Researcher: The target is a tetratricopeptide repeat protein from Rothia, or possibly one domain of it: TAWSKIRREKEIDPKTYAQAQLGLGTAYAESGKPDQAIKTWSSISHDDDPKTYADAQLNLGNTYDDLGKLDEAIKTWSSISHDDDPETYA

The starting binder is a nanobody, numbered sequentially along its chain: QVQLQESGGGLVQAGGSLRLSCAASGRTFYTLPDGWFRQAPGKEREFVAAITGRRGNAKYVDSVKGRFTISRDNSKNTVYLEMNSLKPEDTAVYYCGALVLTRNSEGVGYVEKYWGQGTQVTVSS

Predicted complex (target, then binder):
Amino acid sequence: TAWSKIRREKEIDPKTYAQAQLGLGTAYAESGKPDQAIKTWSSISHDDDPKTYADAQLNLGNTYDDLGKLDEAIKTWSSISHDDDPETYA
Amino acid sequence: QVQLQESGGGLVQAGGSLRLSCAASGRTFYTLPDGWFRQAPGKEREFVAAITGRRGNAKYVDSVKGRFTISRDNSKNTVYLEMNSLKPEDTAVYYCGALVLTRNSEGVGYVEKYWGQGTQVTVSS
Repeated sequence: TAWSKIRREKEIDPKTYAQAQLGLGTAYAESGKPDQAIKTWSSISHDDDPKTYADAQLNLGNTYDDLGKLDEAIKTWSSISHDDDPETYA
Repeated sequence: QVQLQESGGGLVQAGGSLRLSCAASGRTFYTLPDGWFRQAPGKEREFVAAITGRRGNAKYVDSVKGRFTISRDNSKNTVYLEMNSLKPEDTAVYYCGALVLTRNSEGVGYVEKYWGQGTQVTVSS
């Protein structure tokens, strides 16, 4: 079924799935559809691919900022941390 | 490595004005938001104001709205806090903070927070 196919694609190759979702969200944003971009990028999890997740969080923050939602932007950007280090703030 | 240097603090009478500056050096990428925070003796550091580098959107804590203005001069890599109608309760050490994008050797982006050393603002009765 369509449900089984969608689950299989994410489960088999979560990195490629995450990269496709990143690109789709970017296409929505460039087409003047920021709400759809936010929804698409929010579907990417750290477990899918840490690099793509970090890029999605950066794009989410930038999109919230473009919409004037500064609290959401700062929260989104602040959530990104180094994946092999304890969080460190100088 | 990013370094932040505050200046412009001092002693001022209630109702007076000060302008704080935060000069940044060592950046290899554009900064995300820059902000001002303050810490009075015996209290936790509290948020005062923030400005983003992309669009210049600004946010303020309610207690300073209408009195403080945050601004940024990208050509000087400097953020300002113009403080008017100062009150004794504004007395604190003021710190600038910056969120900075860095990337590791694999290109993974991370956001790190940097602080300046602080500048004392004292508002007398």

Where does it sit?

Modeller: On a mostly helical surface. CDR1 lies against the target's W77, and CDR2 meets its acidic D65, D66 and D71. CDR3 spans the target's K51, D55 and L58 and the loop from I80 to H82. All structures and outcomes here come from computation, with nothing measured by experiment. Each candidate is compared with the parent, the best design so far.

Researcher: Does N104D in CDR3 make this a better binder?

Modeller: No, it is predicted to be no different. The asparagine only grazes the target's H82, and the aspartate has no lasting contact. The binder's F37 and L99 pick up the target's Y89, without evident benefit. The parent stays.

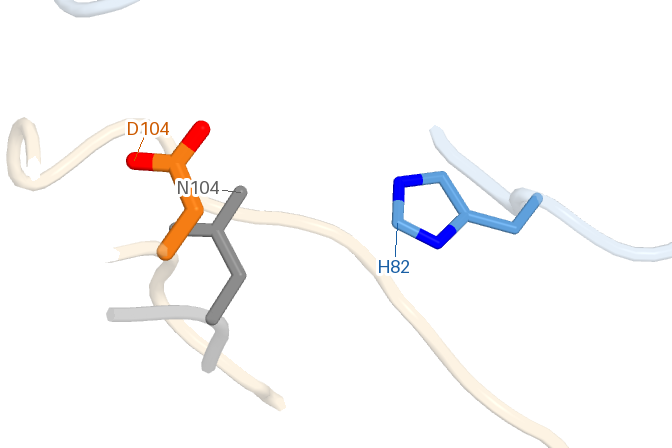
N104D near the target's H82, with the old side chain gray, the new one orange and target residues blue. In every panel, a dashed line is a polar contact in that particular model; a bond that most other predictions lack is treated as absent in the text.

Researcher: Would ordering E106S with V108T, both in CDR3, give me a better binder?

Modeller: No, an equivalent one by prediction, so neither is kept. Position 106 skims the target's K51 either way. Threonine, shaped much like valine, preserves the packing of 108 against K51. The binder's K59 slips off the target's L70 at no apparent cost.

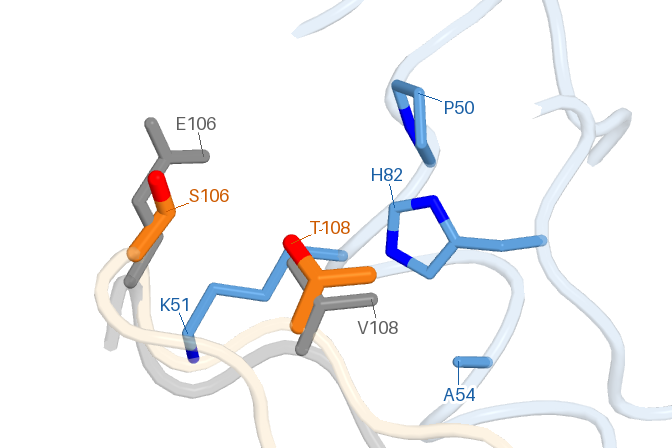
V108T and E106S with the target's P50, K51, A54 and H82.

Researcher: Does binding get worse or better with P33D in CDR1 and V108I in CDR3?

Modeller: Far worse, most likely, and the candidate has no reliable predicted placement. In the parent, P33 rests on the target's W77 and V108 on its K51. A charge beside that tryptophan could be costly, but the bulkier isoleucine may contribute too.

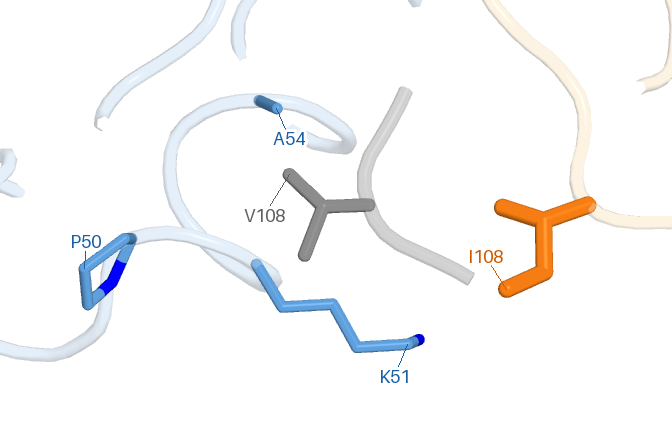
V108I laid onto the parent's pose, by the target's P50, K51 and A54.

Researcher: Do R54S in CDR2 and G107F in CDR3 tend to improve or spoil binding?

Modeller: They are predicted to spoil it badly, leaving no trustworthy pose. Serine cannot reproduce the arginine's salt bridge to the target's D66 or its reach to N62. Phenylalanine adds a ring where glycine just brushes the target's K51. This pair cannot tell us which matters.

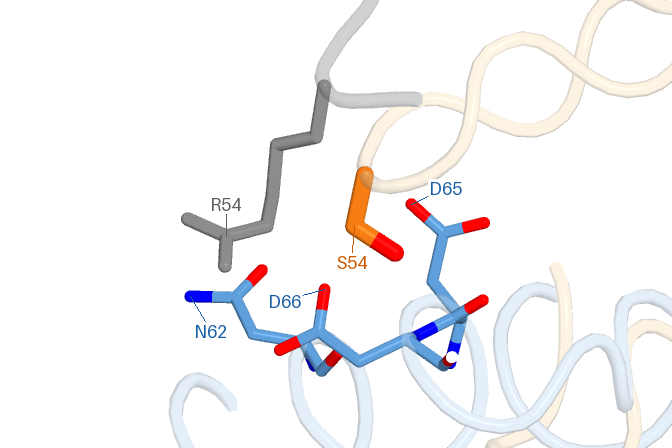
R54S laid onto the parent's pose, by the target's N62, D65 and D66.

Researcher: After A58T in CDR2 and V111T in CDR3, does binding go down?

Modeller: No, it is predicted to go up, and this becomes the parent. Position 58 stays marginal to the target's L70. V111 packs on the target's W77 and I80, whereas T111 keeps the I80 packing, hydrogen-bonds to the W77 backbone and pairs backbone to backbone with I80. The binder's L99 also settles on W77. Threonine's hydroxyl plausibly suits the exposed backbone here, though the substitutions come together and neither can take sole credit.

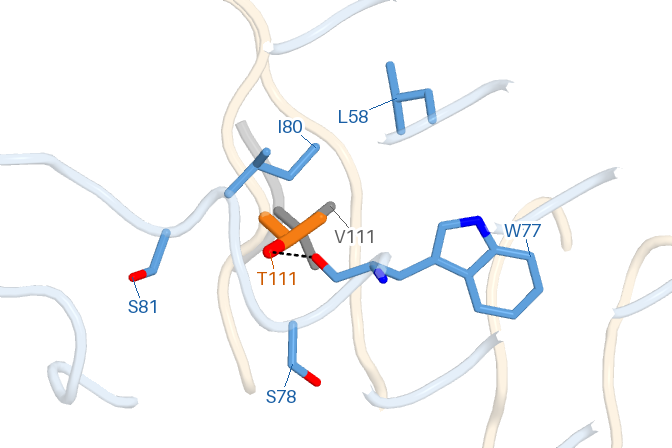
V111T among the target's L58, W77, S78, I80 and S81.

Researcher: Estimate whether L32Y in CDR1 with G109Y in CDR3 improves, impairs or maintains binding.

Modeller: It likely impairs it severely. Y32 lies on the target's W77, as leucine does. Y109 reaches the target's L58, where glycine only skirts A54 and I80. But the binder's R103 loses its salt bridge to D55, its Y110 leaves H82, and its T111 loses the backbone pairing with I80. That suggests the added bulk displaces CDR3.

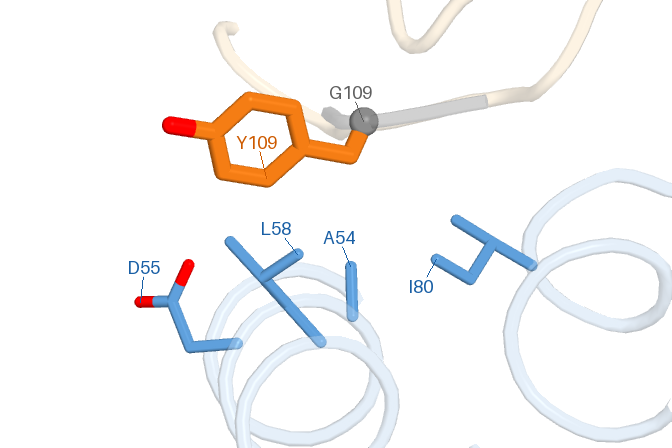
G109Y with the target's A54, D55, L58 and I80.

Researcher: Do R54P in CDR2 and E112F in CDR3 make a better binder?

Modeller: No, a much worse one is predicted, with no dependable docking arrangement. Proline gives up the arginine's contacts with the target's N62 and D66 and restricts the backbone, which may distort CDR2. Phenylalanine replaces a glutamate lying against the target's H82, and its share is unknown.

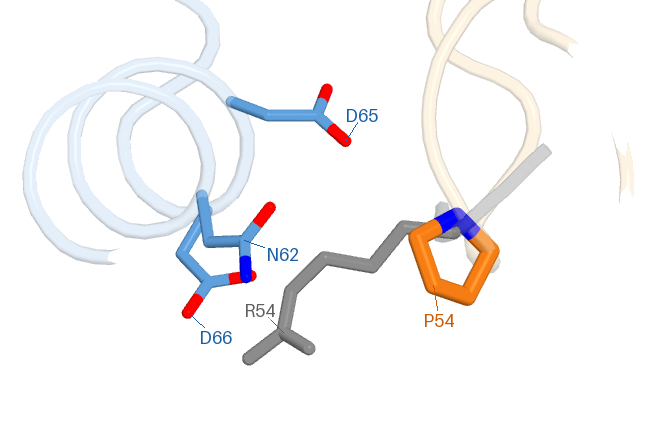
R54P laid onto the parent's pose, near the target's N62, D65 and D66.

Researcher: Would ordering T52S in CDR2 with L99Y in CDR3 give me a better binder?

Modeller: No, a worse one is expected. Serine keeps the hydrogen bond to the target's D65 but, lacking threonine's methyl, loses the packing on D65, L70 and W77. Y99 leaves W77 and only brushes the target's S78, D85 and T88. Thinner cover around W77 is a plausible cause, which a new contact from the binder's F37 to the target's E87 does not offset.

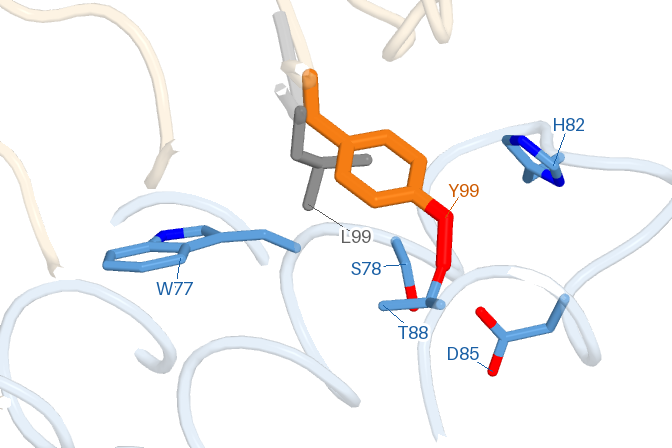
L99Y with the target's W77, S78, H82, D85 and T88.

Researcher: Is binding worse or better with T52N in CDR2 and L101V in CDR3?

Modeller: Much worse, most likely, and the modelled position becomes uncertain. Asparagine may fit poorly where threonine both bonds to the target's D65 and nestles against L70 and W77. Valine is shorter than the leucine that reaches the target's L58. Either could be responsible.

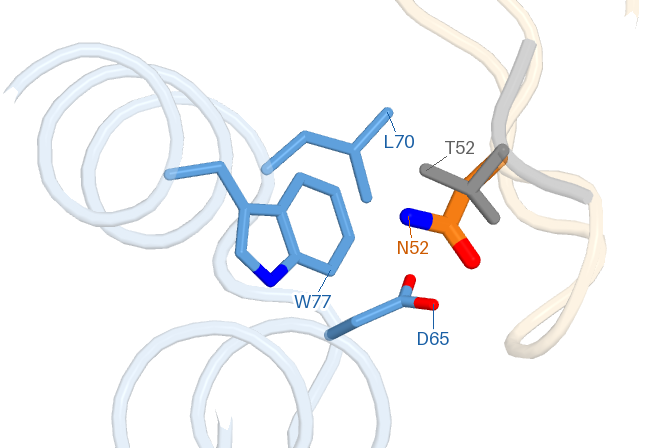
T52N laid onto the parent's pose, beside the target's D65, L70 and W77.

Researcher: Does P33V in CDR1 tend to improve or spoil binding?

Modeller: It tends to improve it in the predictions, so it joins T58 and T111 in the parent. Both proline and valine pack on the target's I74 and W77, a patch suited to a small hydrophobic side chain. The new contact lies elsewhere, a backbone hydrogen bond from the binder's R55 to the target's D65. Releasing proline's constraint may let the loops settle better.

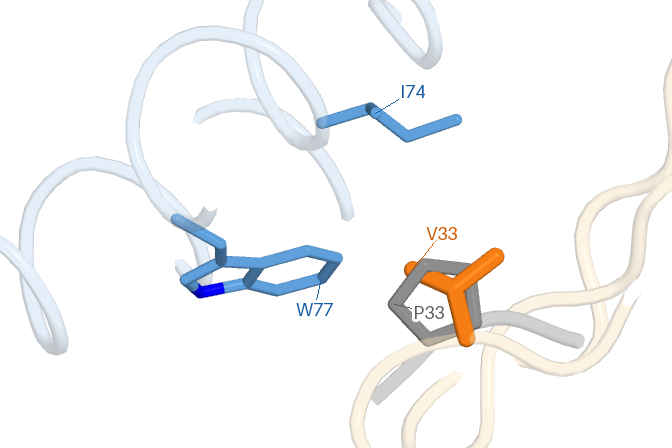
P33V against the target's I74 and W77.

Researcher: After R55G in CDR2 and E112Y in CDR3, does binding go down?

Modeller: No, it is predicted to stay level, and the parent stands. Glycine loses the arginine's packing and its salt bridge to the target's D66, but retains the backbone bond to D65. Tyrosine spreads over the target's H82, D84, D85 and P86, where glutamate hardly reaches H82. A loss and a gain might cancel, or both might be unimportant.

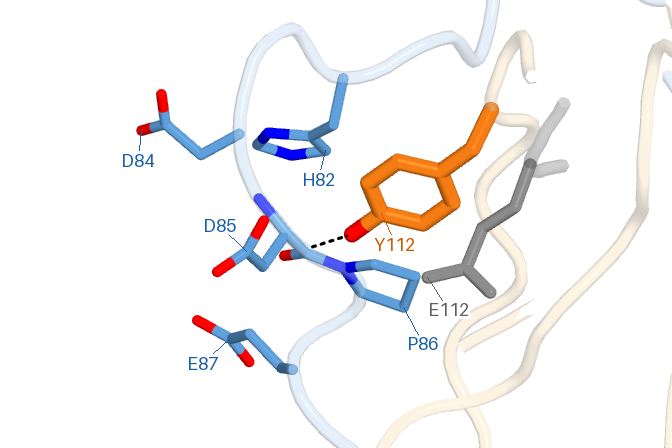
E112Y with the target's H82, D84, D85, P86 and E87.

Researcher: Estimate what L99F with V108T, both in CDR3, does to binding.

Modeller: It likely maintains it, so neither is adopted. Phenylalanine keeps leucine's contact with the target's W77, unlike the earlier tyrosine, and adds S78 and Y89. T108 again holds the target's K51. The binder's T52 loses W77 while its K59 gains L70, so packing seems mainly redistributed.

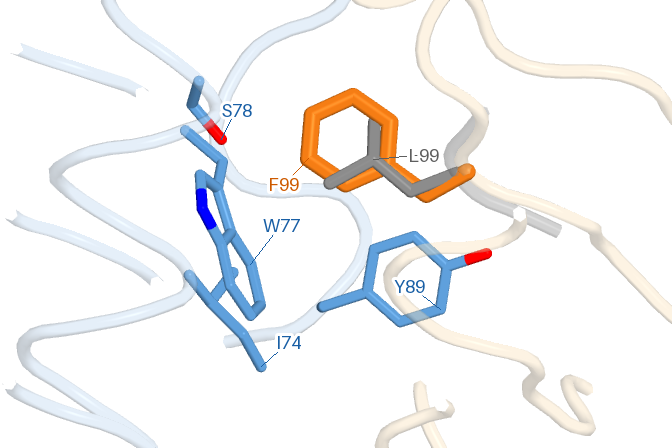
L99F with the target's I74, W77, S78 and Y89.

Researcher: Do R54G in CDR2 and E106D in CDR3 make a better binder?

Modeller: No, the prediction is about the same, and the parent is unchanged. Glycine gives up the target's N62 and the D66 salt bridge, merely grazing D65. Position 106 remains peripheral to the target's K51, and the binder's K113 gains contact with E87. The bridge thus appears dispensable, so its loss alone is a poor explanation for the R54S and R54P candidates.

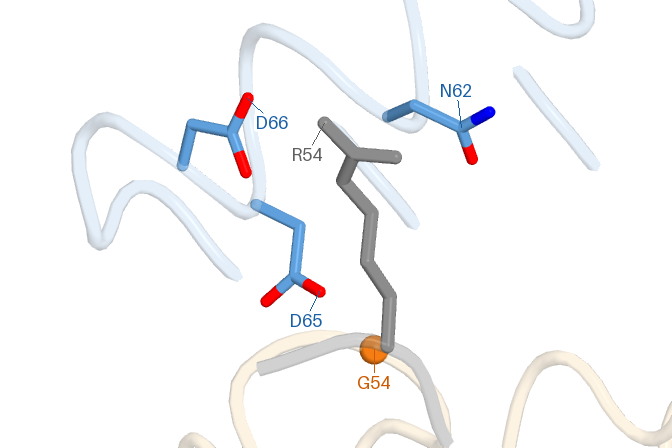
R54G near the target's N62, D65 and D66.

Researcher: Would ordering L101I in CDR3 give me a better binder?

Modeller: No, a computed equivalent, which is not carried forward. Isoleucine branches closer to the backbone and loses leucine's steady contact with the target's L58. The binder's K59 also stops packing on the target's D71. Neither contact seems decisive.

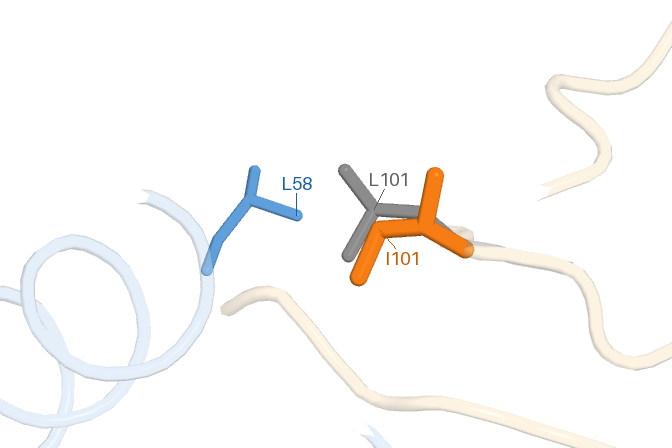
L101I beside the target's L58.

Researcher: Does binding get worse or better with T111I in CDR3?

Modeller: Worse, most likely. Isoleucine packs on the target's I80 and S81 and makes a backbone hydrogen bond to S81, but threonine's bonds to the W77 and I80 backbone disappear. The binder's L99 also comes off W77. This lone substitution supports the idea that the hydroxyl matters at 111, where both valine and isoleucine lack one.

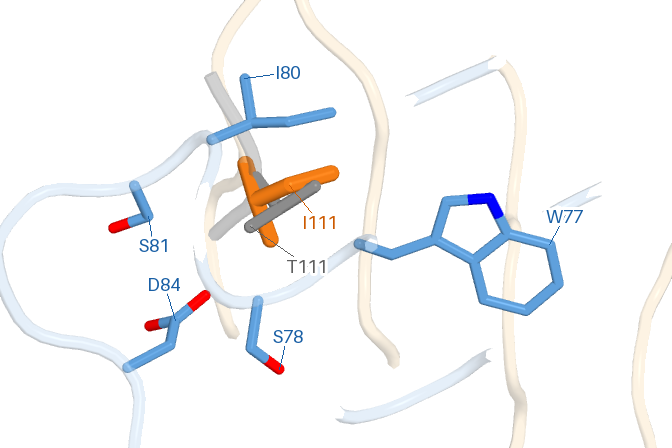
T111I with the target's W77, S78, I80, S81 and D84.

Researcher: Do R54Y and N57M, both in CDR2, tend to improve or spoil binding?

Modeller: They tend to spoil predicted binding. Tyrosine packs on the target's N62 and D65 but has no charge to pair with D66. Methionine only skims the target's D65, G68 and L70, where asparagine hydrogen-bonds to both the side chain and backbone of D65. Since the R54G candidate tolerates losing the bridge, I suspect position 57, though it is not isolated.

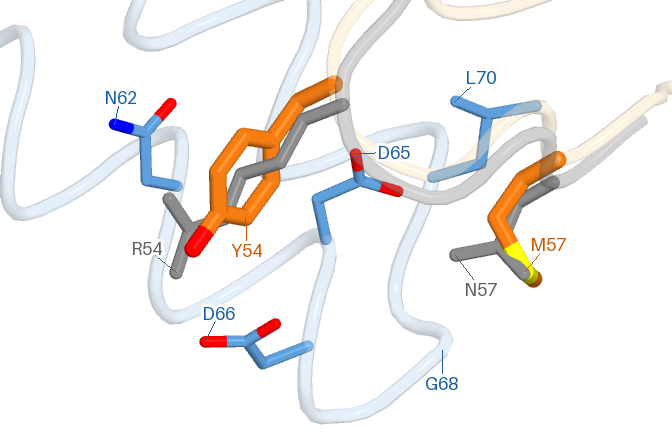
R54Y and N57M with the target's N62, D65, D66, G68 and L70.

Researcher: After G107I in CDR3, does binding go down?

Modeller: Yes, it is predicted to go down. Isoleucine makes no more than glycine's glancing contact with the target's K51. Meanwhile the binder's V108 loses K51 and its R103 loses the salt bridge to the target's D55. Glycine probably permits a loop shape that bulky residues disturb, which would also fit the G107F candidate.

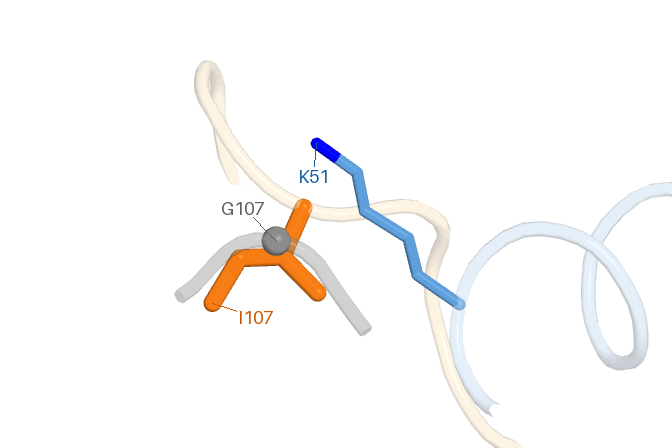
G107I near the target's K51.

Researcher: Estimate whether R55G alone improves, impairs or maintains binding.

Modeller: It likely maintains it, and the parent keeps arginine. The packing on the target's D65 and D66 and the salt bridge to D66 go, while the backbone bond to D65 survives. This CDR2 side chain looks optional, which suggests that E112Y adds little in the earlier pair despite its wider contact.

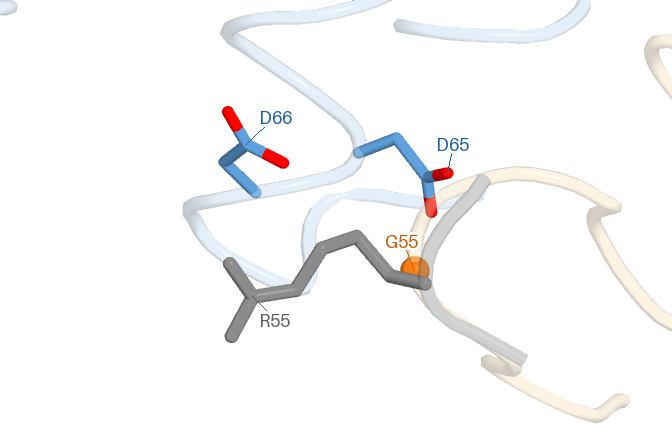
R55G beside the target's D65 and D66.

Researcher: Do R55Q and N57Y, both in CDR2, make a better binder?

Modeller: No, a worse one is predicted. Glutamine trades the salt bridge to the target's D66 for a hydrogen bond and loses the backbone bond to D65. Tyrosine packs on the target's D65, G68 and L70 without asparagine's hydrogen bonds, and the binder's T52 leaves W77. As with N57M, a larger side chain seems a poor exchange for bonds to D65, although Q55 may share the blame.

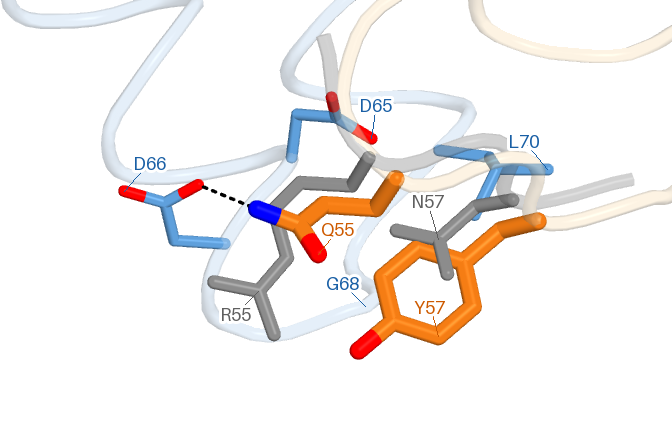
N57Y and R55Q with the target's D65, D66, G68 and L70.

Researcher: Which design is best overall?

Modeller: The one carrying P33V, A58T and V111T. It is predicted to bind far better than the start, with moderate confidence in the modelled interface: QVQLQESGGGLVQAGGSLRLSCAASGRTFYTLVDGWFRQAPGKEREFVAAITGRRGNTKYVDSVKGRFTISRDNSKNTVYLEMNSLKPEDTAVYYCGALVLTRNSEGVGYTEKYWGQGTQVTVSS

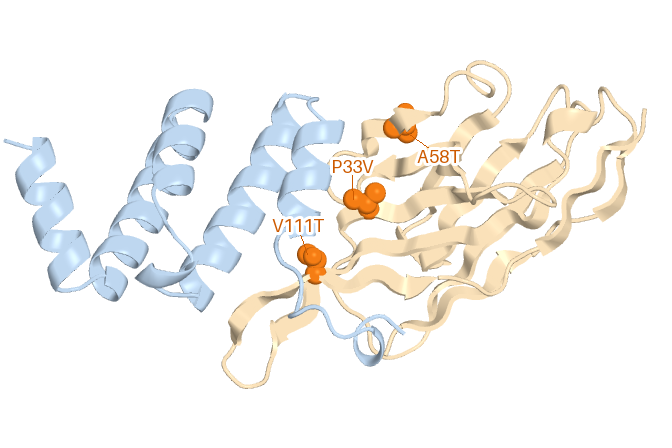
The final complex, with the target pale blue, the binder pale orange and side chains that differ from the start as orange spheres.

Researcher: What does this target want from a binder?

Modeller: The predictions favor hydrophobic cover over the target's W77, supplied by the binder's L32, V33 and L99, with phenylalanine apparently acceptable at 99. They favor compact hydrogen-bonding residues on either side: the binder's T52 and N57 at the target's D65, and its T111 at the backbone of W77 and I80. The evidence is firmest for V33 and T111, since 52 and 57 change only in pairs.

They also favor a CDR3 shape that keeps the binder's R103 on the target's D55 and its V108 on K51. Either of the binder's salt bridges to D66 appears expendable, and the changes tried at 104 and 106 offer nothing. The predictions argue against bulk at the binder's G107, a purely hydrophobic residue at 111 and, less certainly, bulk at 109, a charge at 33 or large replacements for N57. Extra contact alone does not reliably improve predicted binding here.